Scientist: An arginine on a loop of mouse neogenin's fibronectin type-III domain sits among acidic side chains of our antibody Fv design.

The target sequence is: APRDVVASLVSTRFIKLTWRTPASDPHGDNLTYSVFYTKEGVARERVENTSQPGEMQVTIQNLMPATVYIFKVMAQNKHGSGESSAPLRVETQPE

The starting Fv is: VH: EVQLVQSGAEVKKPGASVKVSCKASGYTFTKYNLHWVRQAPGQGLEWIGGIDPKFGVTVYRRKFQGRVTMTADTSTSTVYMELSSLRSEDTAVYYCARLTKEGKYDVWGQGTLVTVSS VL: DVQVTQSPSSLSASVGDRVTITCRSSQSLLDIDGYNELSWYLHKPGKAPQLLIYEASKRASGVPDRFSGSGSGTDFTLTISSLQPEDFATYYCMQTFFSPLTFGQGTKVEIK

The two are predicted to dock like this:
Amino acid sequence: APRDVVASLVSTRFIKLTWRTPASDPHGDNLTYSVFYTKEGVARERVENTSQPGEMQVTIQNLMPATVYIFKVMAQNKHGSGESSAPLRVETQPE
Amino acid sequence: EVQLVQSGAEVKKPGASVKVSCKASGYTFTKYNLHWVRQAPGQGLEWIGGIDPKFGVTVYRRKFQGRVTMTADTSTSTVYMELSSLRSEDTAVYYCARLTKEGKYDVWGQGTLVTVSS
Amino acid sequence: DVQVTQSPSSLSASVGDRVTITCRSSQSLLDIDGYNELSWYLHKPGKAPQLLIYEASKRASGVPDRFSGSGSGTDFTLTISSLQPEDFATYYCMQTFFSPLTFGQGTKVEIK
Repeated sequence: APRDVVASLVSTRFIKLTWRTPASDPHGDNLTYSVFYTKEGVARERVENTSQPGEMQVTIQNLMPATVYIFKVMAQNKHGSGESSAPLRVETQPE
Repeated sequence: EVQLVQSGAEVKKPGASVKVSCKASGYTFTKYNLHWVRQAPGQGLEWIGGIDPKFGVTVYRRKFQGRVTMTADTSTSTVYMELSSLRSEDTAVYYCARLTKEGKYDVWGQGTLVTVSS
Repeated sequence: DVQVTQSPSSLSASVGDRVTITCRSSQSLLDIDGYNELSWYLHKPGKAPQLLIYEASKRASGVPDRFSGSGSGTDFTLTISSLQPEDFATYYCMQTFFSPLTFGQGTKVEIK
């Protein structure tokens, strides 16, 4: 699982996440990532993928203000996907 | 087959607590969230909250915040809901339900009647 | 909290009748990907609720063709094309777009 997943920037309608590589692949040069997110209590998950191998950040846009989101990050390579991170709870700013 | 089996009916006095269990079978327990919904006599369905059994992360409806605690035991595939400081208006049938990513409760427990009376 | 309001609260019908129940949300339930986060449940006394429709219009597995859902945004409809004896129950819509999750007040369908 990706380590140290944090919200590095929190706004009213977007959140920037950063993380570190899984312990099993400390360099992670060939890894891409999927960021799963949903509103707290709501089932429907959305996914935002990193575009380039080695990227360990993403900005999630088009969020609602004053809303709690749950984020999970999963590493993947050409052979498959690893375990997702623990859920990270982040609330967007009010308008 | 997928099943959710709940613990039996409870009778409690005001101010007491009740703990209802919901045992899951027939699917990977940690893949789905479990929610609790209740129905008081003559009333509609009311959402209480839910739990992610893999991480123990919970969400509670505000009116229950501070009185409800949900826990999961992955070794027994069981979720528990504890409601404290019981009042007569907490008399209801309590259901657990499995929530899928499409926003649907596809499997429900049989319900647990909790009666709160003096 | 987002309210969903059903109409009617009750109705009487005969086997074979077409039944229509509406559900109105105080806010749009249409998400950015085009999914309407509204489901319909059937509930009989002494039994657990049963899922009928999800995402406003998709029939759950094992649900007969006579049940259909329609609508988008704030206005939704459950239709039973030809009522059967087992369809006499209370019907609930539920929204899952906003927390807290909320149910309509219910529509009781009774035998005439």

How do they meet?

Colleague: The structures are models, and whether a mutation helps or hurts binding is a computed prediction that no measurement has checked. HC and LC mark the antibody's heavy and light chains, each numbered sequentially; unmarked residues are neogenin's.

That arginine is Arg44. It forms salt bridges with LC Asp31, LC Glu37 and LC Glu55, and LC Tyr35 lies against it. Its loop, Glu40 to Glu45, also meets CDR-H3, while CDR-H2 reaches Lys72 on a strand and the loop from Glu83 to Pro87.

Scientist: What does the first trial, LC I32V with LC E55K, do?

Colleague: It is expected to reduce affinity, so the start remains the running best. LC Ile32 in CDR-L1 rests against Arg46 and Asn62, and LC Glu55 in CDR-L2 pairs with Arg44. The variant has no reliable bound model, but valine offers less surface, and lysine would put a positive charge beside the arginine. Either could be responsible.

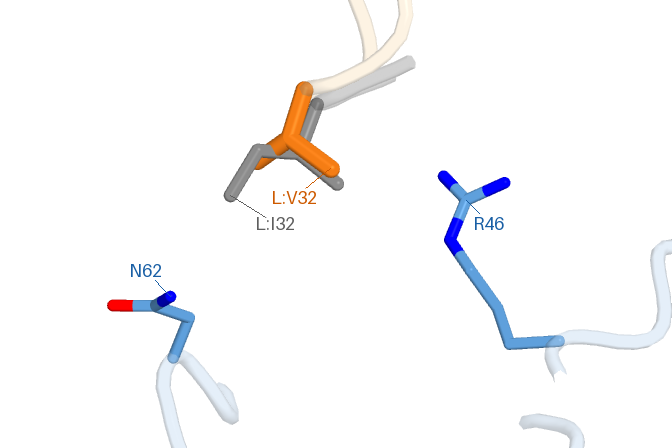
LC I32V beside Arg46 and Asn62, with the old side chain gray, the new one orange and the target's residues blue. Here and below, any dashes link polar atoms that lie close in one sampled model; the text goes by what most predictions agree on, which may be fewer bonds.

Scientist: And HC H35T, in CDR-H1?

Colleague: The calculation disfavors it. HC His35 only grazes Gly41, and threonine's placement is uncertain, so the contacts don't explain the loss. Histidine may help support the neighboring antibody loops.

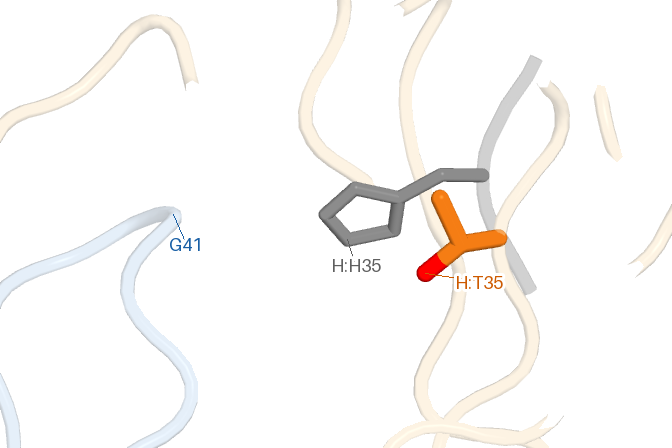
HC H35T near the target's Gly41.

Scientist: How about LC D31L with LC E37D, both in CDR-L1?

Colleague: That pair is expected to reduce affinity greatly. Both original carboxylates pair with Arg44, and LC Glu37 also packs against it. The new contacts are unresolved, but leucine removes a charge, and aspartate, one carbon shorter than glutamate, may fail to reach. Their shares can't be separated.

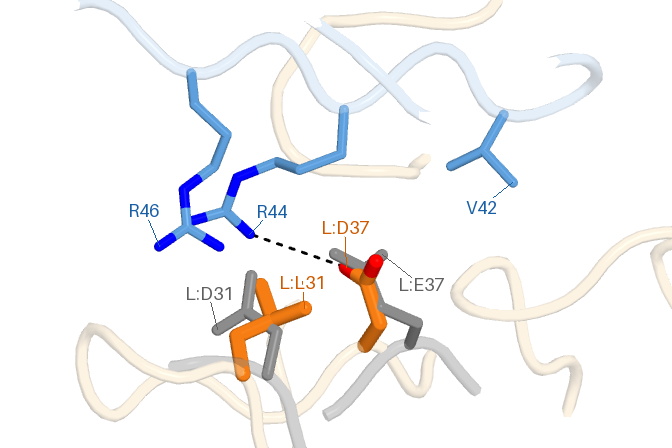
LC E37D and LC D31L with the target's Val42, Arg44 and Arg46.

Scientist: What happens with HC K101D, in CDR-H3?

Colleague: It is disfavored by the calculation. HC Lys101 forms a salt bridge with Glu45. No dependable structure shows where aspartate goes, but it presumably turns that attraction into repulsion between acids.

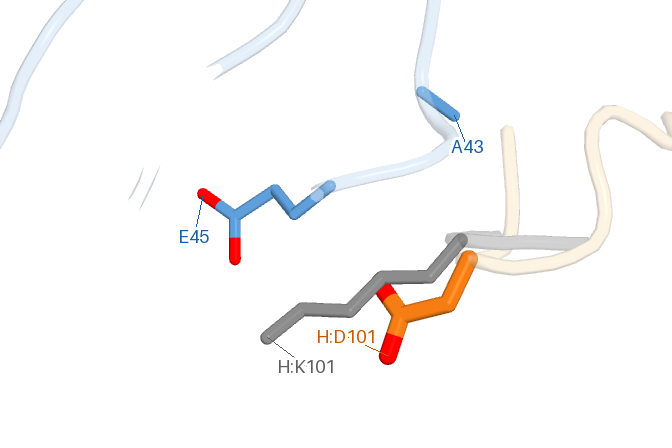
HC K101D beside the target's Ala43 and Glu45.

Scientist: And HC K101V together with LC D33E?

Colleague: A large drop in affinity is expected. Valine cannot keep the bridge to Glu45, and lengthening LC Asp33 in CDR-L1 may misalign its bridge to Arg46, though the new geometry is unknown. The loss exceeds that from charge reversal at HC 101, which casts suspicion on the LC mutation, but branched valine could have its own cost.

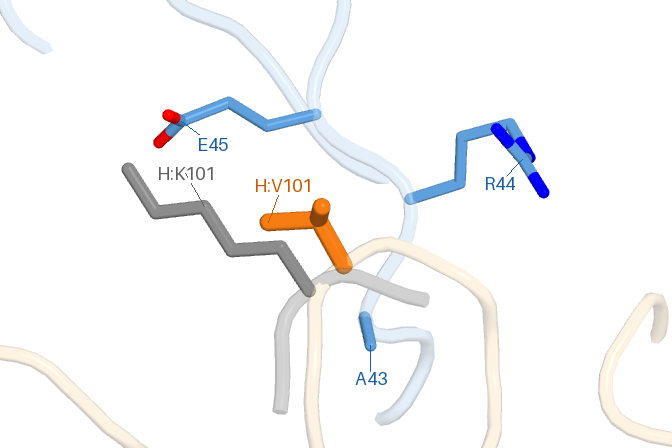
HC K101V with the target's Ala43, Arg44 and Glu45.

Scientist: What about LC Y35D, in CDR-L1?

Colleague: The calculation strongly disfavors it. LC Tyr35 lies against Arg44, and an aromatic ring suits arginine's flat, charged end. Aspartate can't be placed with confidence. I infer that a complementary charge is a poor substitute for the ring's reach and broad surface.

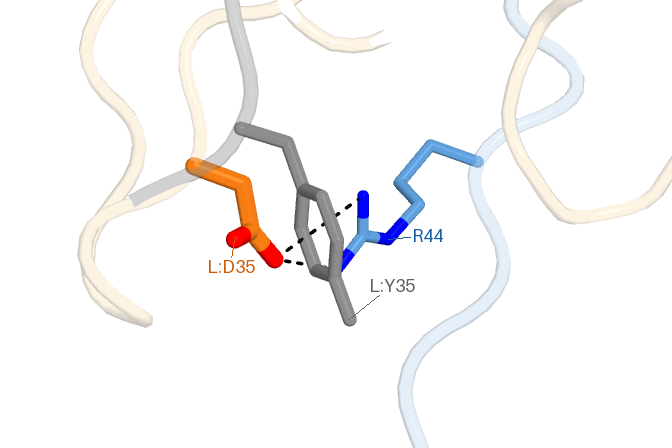
LC Y35D beside the target's Arg44.

Scientist: How does HC F55V with LC Y35K fare?

Colleague: It is expected to reduce affinity sharply. HC Phe55 in CDR-H2 covers Lys72, Ser85, Ala86 and Pro87, a patch probably too wide for valine. Lysine at LC 35 would replace the ring beside Arg44 with a like charge. Both are plausible costs, though no trustworthy model of this complex emerges.

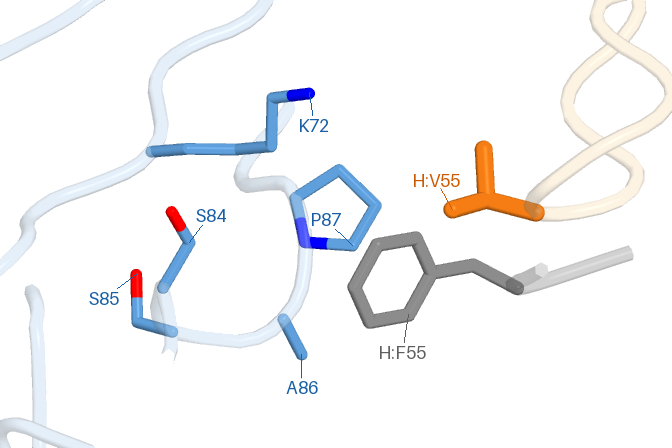
HC F55V with the target's Lys72 and Ser84 through Pro87.

Scientist: Next is HC L99F in CDR-H3 with LC S99N in CDR-L3. What is predicted?

Colleague: The pair is disfavored, and the start is still the running best. HC Leu99 sits against Ala43, while LC Ser99 just brushes Glu40 and Val42. Phenylalanine might crowd the target loop, but the variant's arrangement is uncertain and the trial isolates neither mutation.

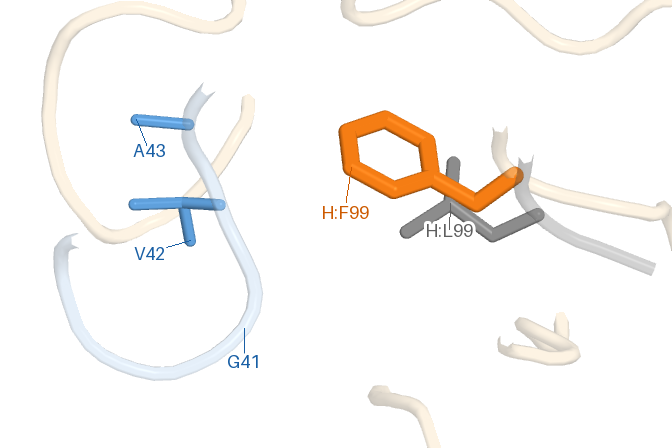
HC L99F near the target's Gly41, Val42 and Ala43.

Scientist: What about HC F55W with HC G103N?

Colleague: Together they are expected to enhance affinity, and both enter the running best. HC Gly103 in CDR-H3 hardly reaches Ala43, whereas asparagine packs against Val42 and hydrogen-bonds to the backbone of Ala43 and Arg44. HC Trp55 keeps an aromatic face on Ser85, Ala86 and Pro87 but gives up Lys72.

Nearby, HC Leu99 gains contact with Val42, HC Glu102 makes a backbone hydrogen bond with Arg44, and LC Asp33 settles against Arg46. Arg44 loses its bridge to LC Asp31 and its packing with LC Glu37. The new hydrogen bonds may outweigh those losses, though neither mutation can take sole credit.

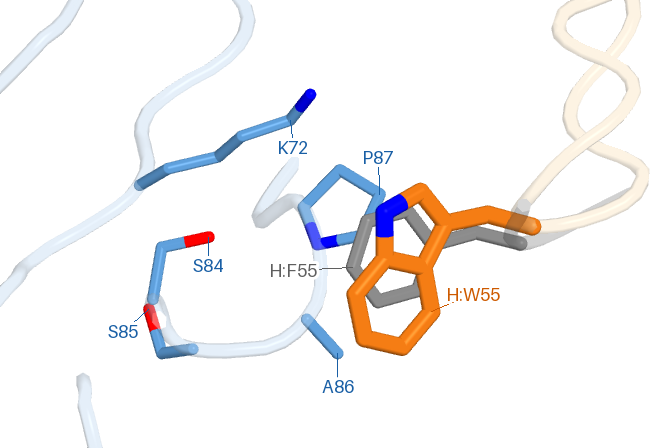
HC F55W with the target's Lys72 and Ser84 through Pro87.

Scientist: From that design, what does HC N103I do?

Colleague: It is strongly disfavored by the calculation. Isoleucine's position is unresolved, but its side chain cannot make asparagine's hydrogen bonds to Ala43 and Arg44. It may leave those backbone groups covered without a partner.

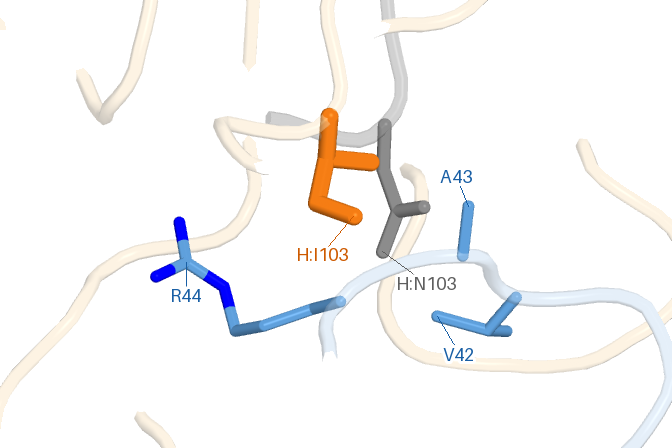
HC N103I beside the target's Val42, Ala43 and Arg44.

Scientist: And HC N103H?

Colleague: Predicted affinity falls steeply. Histidine can form hydrogen bonds, so polarity alone seems insufficient. With no firm model of its contacts, I can only suggest that the ring is too bulky or presents its nitrogens at unsuitable angles.

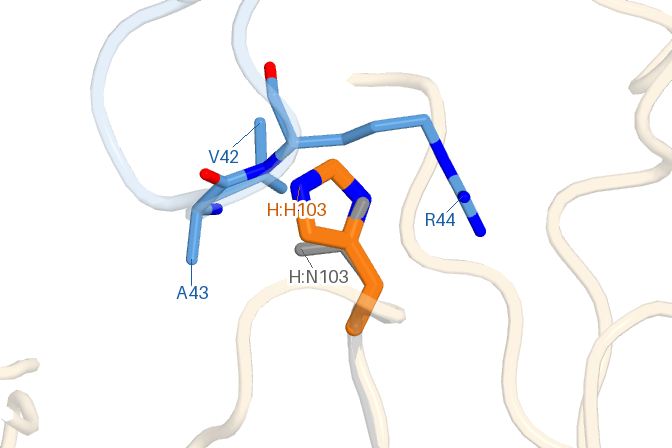
HC N103H laid onto the earlier design's pose, with the target's Val42, Ala43 and Arg44.

Scientist: What about HC N103V?

Colleague: This too is expected to reduce affinity greatly, so HC Asn103 stays. Valine packs against Ala43 and Arg44, but asparagine's hydrogen bonds and Val42 contact are gone. LC Glu37 regains packing with Arg44, while HC Leu99 loses it with Val42 and LC Asp33 with Arg46. Merely touching this loop appears insufficient; the series points to a compact amide that fits its backbone.

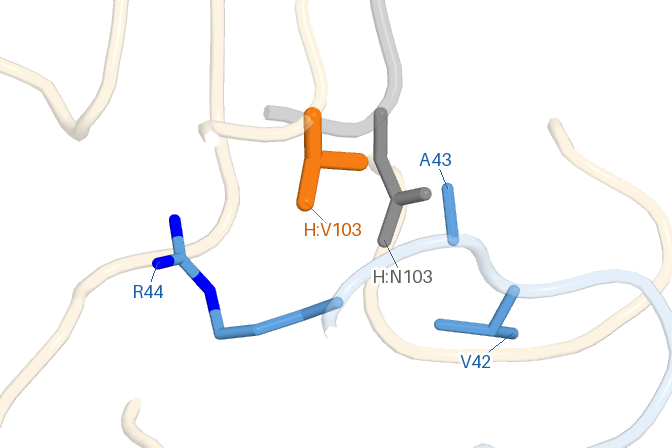
HC N103V against the target's Val42, Ala43 and Arg44.

Scientist: How does HC L99Y with LC Y35N compare?

Colleague: The calculation heavily disfavors it. HC Leu99 now fits against Val42 and Ala43, small nonpolar residues that may leave little room for tyrosine. Asparagine at LC 35 removes the ring from Arg44. Either could matter, and the new contacts can't be assigned.

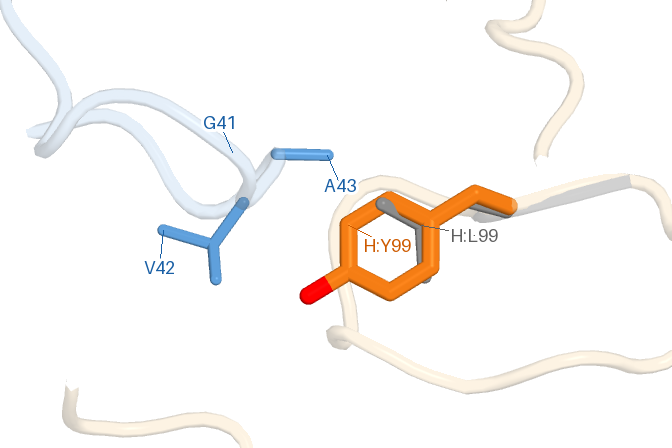
HC L99Y laid onto the earlier design's pose, with the target's Gly41, Val42 and Ala43.

Scientist: And HC D52N with LC Y35R?

Colleague: Much weaker binding is expected, leaving the running best unchanged. HC Asp52 in CDR-H2 forms a salt bridge with Lys72, which neutral asparagine cannot retain. Arginine at LC 35 could repel Arg44, though the bound geometry is uncertain. Every variant lacking LC Tyr35 fares poorly, but only LC Y35D tests that position alone.

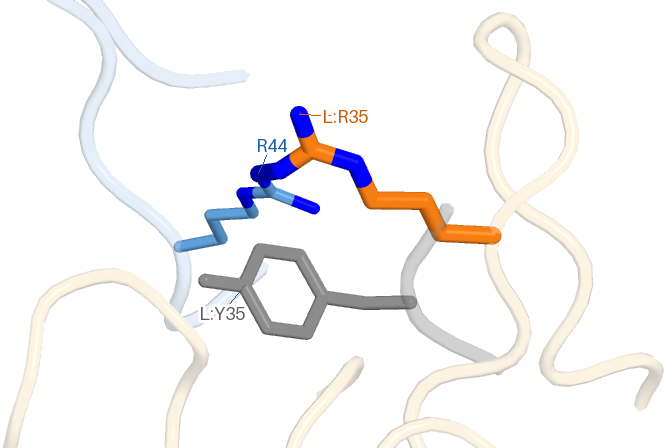
LC Y35R beside the target's Arg44.

Scientist: What does HC N33Y, in CDR-H1, do?

Colleague: It is favored by the calculation and joins the running best. HC Asn33 has no persistent contact with neogenin, whereas tyrosine reaches Val42 and Ala43. As the only mutation, it gets the credit, probably because its larger side chain covers nonpolar surface that asparagine leaves open.

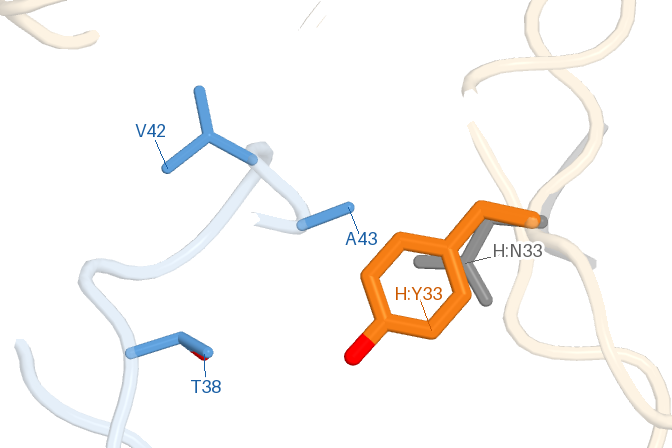
HC N33Y with the target's Thr38, Val42 and Ala43.

Scientist: And HC V57T with LC S99N?

Colleague: The pair is expected to enhance affinity, and both are kept. At HC 57 in CDR-H2, valine by now only skims Pro87, and threonine does the same. LC Ser99 scarcely meets Glu40, but asparagine hydrogen-bonds to its backbone, and LC Leu101 gains contact with Val42.

The longer amide is a plausible cause, although it isn't isolated. LC S99N also appears in the disfavored pair with HC L99F, on a different background, so a mutation shouldn't be judged from one combination.

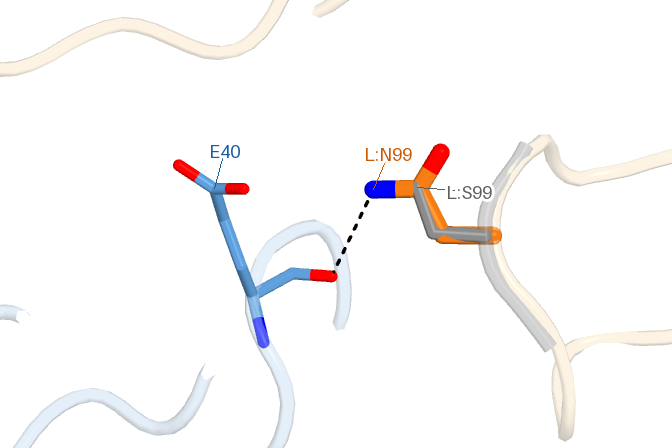
LC S99N beside the target's Glu40.

Scientist: Which design is best overall?

Colleague: The one carrying HC N33Y, HC F55W, HC V57T, HC G103N and LC S99N. It is strongly favored over the start, and its interface is confidently modelled.

Its sequence is: VH: EVQLVQSGAEVKKPGASVKVSCKASGYTFTKYYLHWVRQAPGQGLEWIGGIDPKWGTTVYRRKFQGRVTMTADTSTSTVYMELSSLRSEDTAVYYCARLTKENKYDVWGQGTLVTVSS VL: DVQVTQSPSSLSASVGDRVTITCRSSQSLLDIDGYNELSWYLHKPGKAPQLLIYEASKRASGVPDRFSGSGSGTDFTLTISSLQPEDFATYYCMQTFFNPLTFGQGTKVEIK

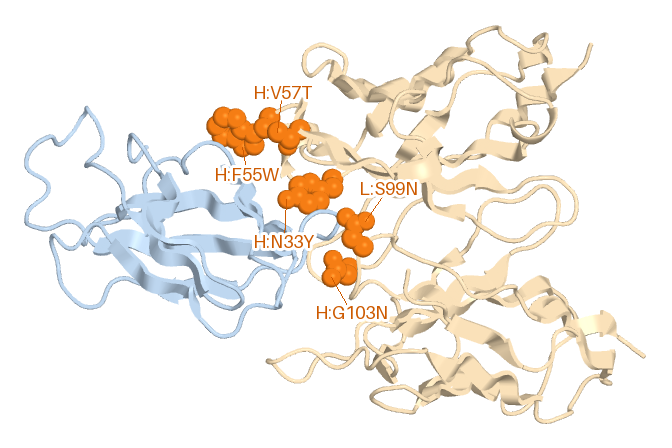
The whole final complex, with the target pale blue, the binder pale orange and side chains that differ from the start as orange spheres.

Scientist: So what does this target want from a binder?

Colleague: The predictions favor a close fit along the loop from Glu40 to Glu45. For Arg44, that means the ring of LC Tyr35 and the carboxylates of LC Glu37 and LC Glu55. For Val42 and Ala43, it means nonpolar surface from HC Tyr33 and HC Leu99. The loop's backbone suits compact amides, most clearly HC Asn103 and probably LC Asn99.

Around that core, the favored design matches charges: HC Lys101 with Glu45, LC Asp33 with Arg46, HC Asp52 with Lys72 and HC Lys54 with Glu83. It also keeps a broad aromatic at HC 55 over Ser85 to Pro87.

The predictions argue against losing the LC 35 ring, reversing the HC 101 charge, replacing HC His35 with threonine, or putting a branched hydrophobe or histidine at HC 103. Shortening LC Glu37, lengthening LC Asp33 and enlarging HC Leu99 also look unfavorable, though that evidence comes only from paired mutations.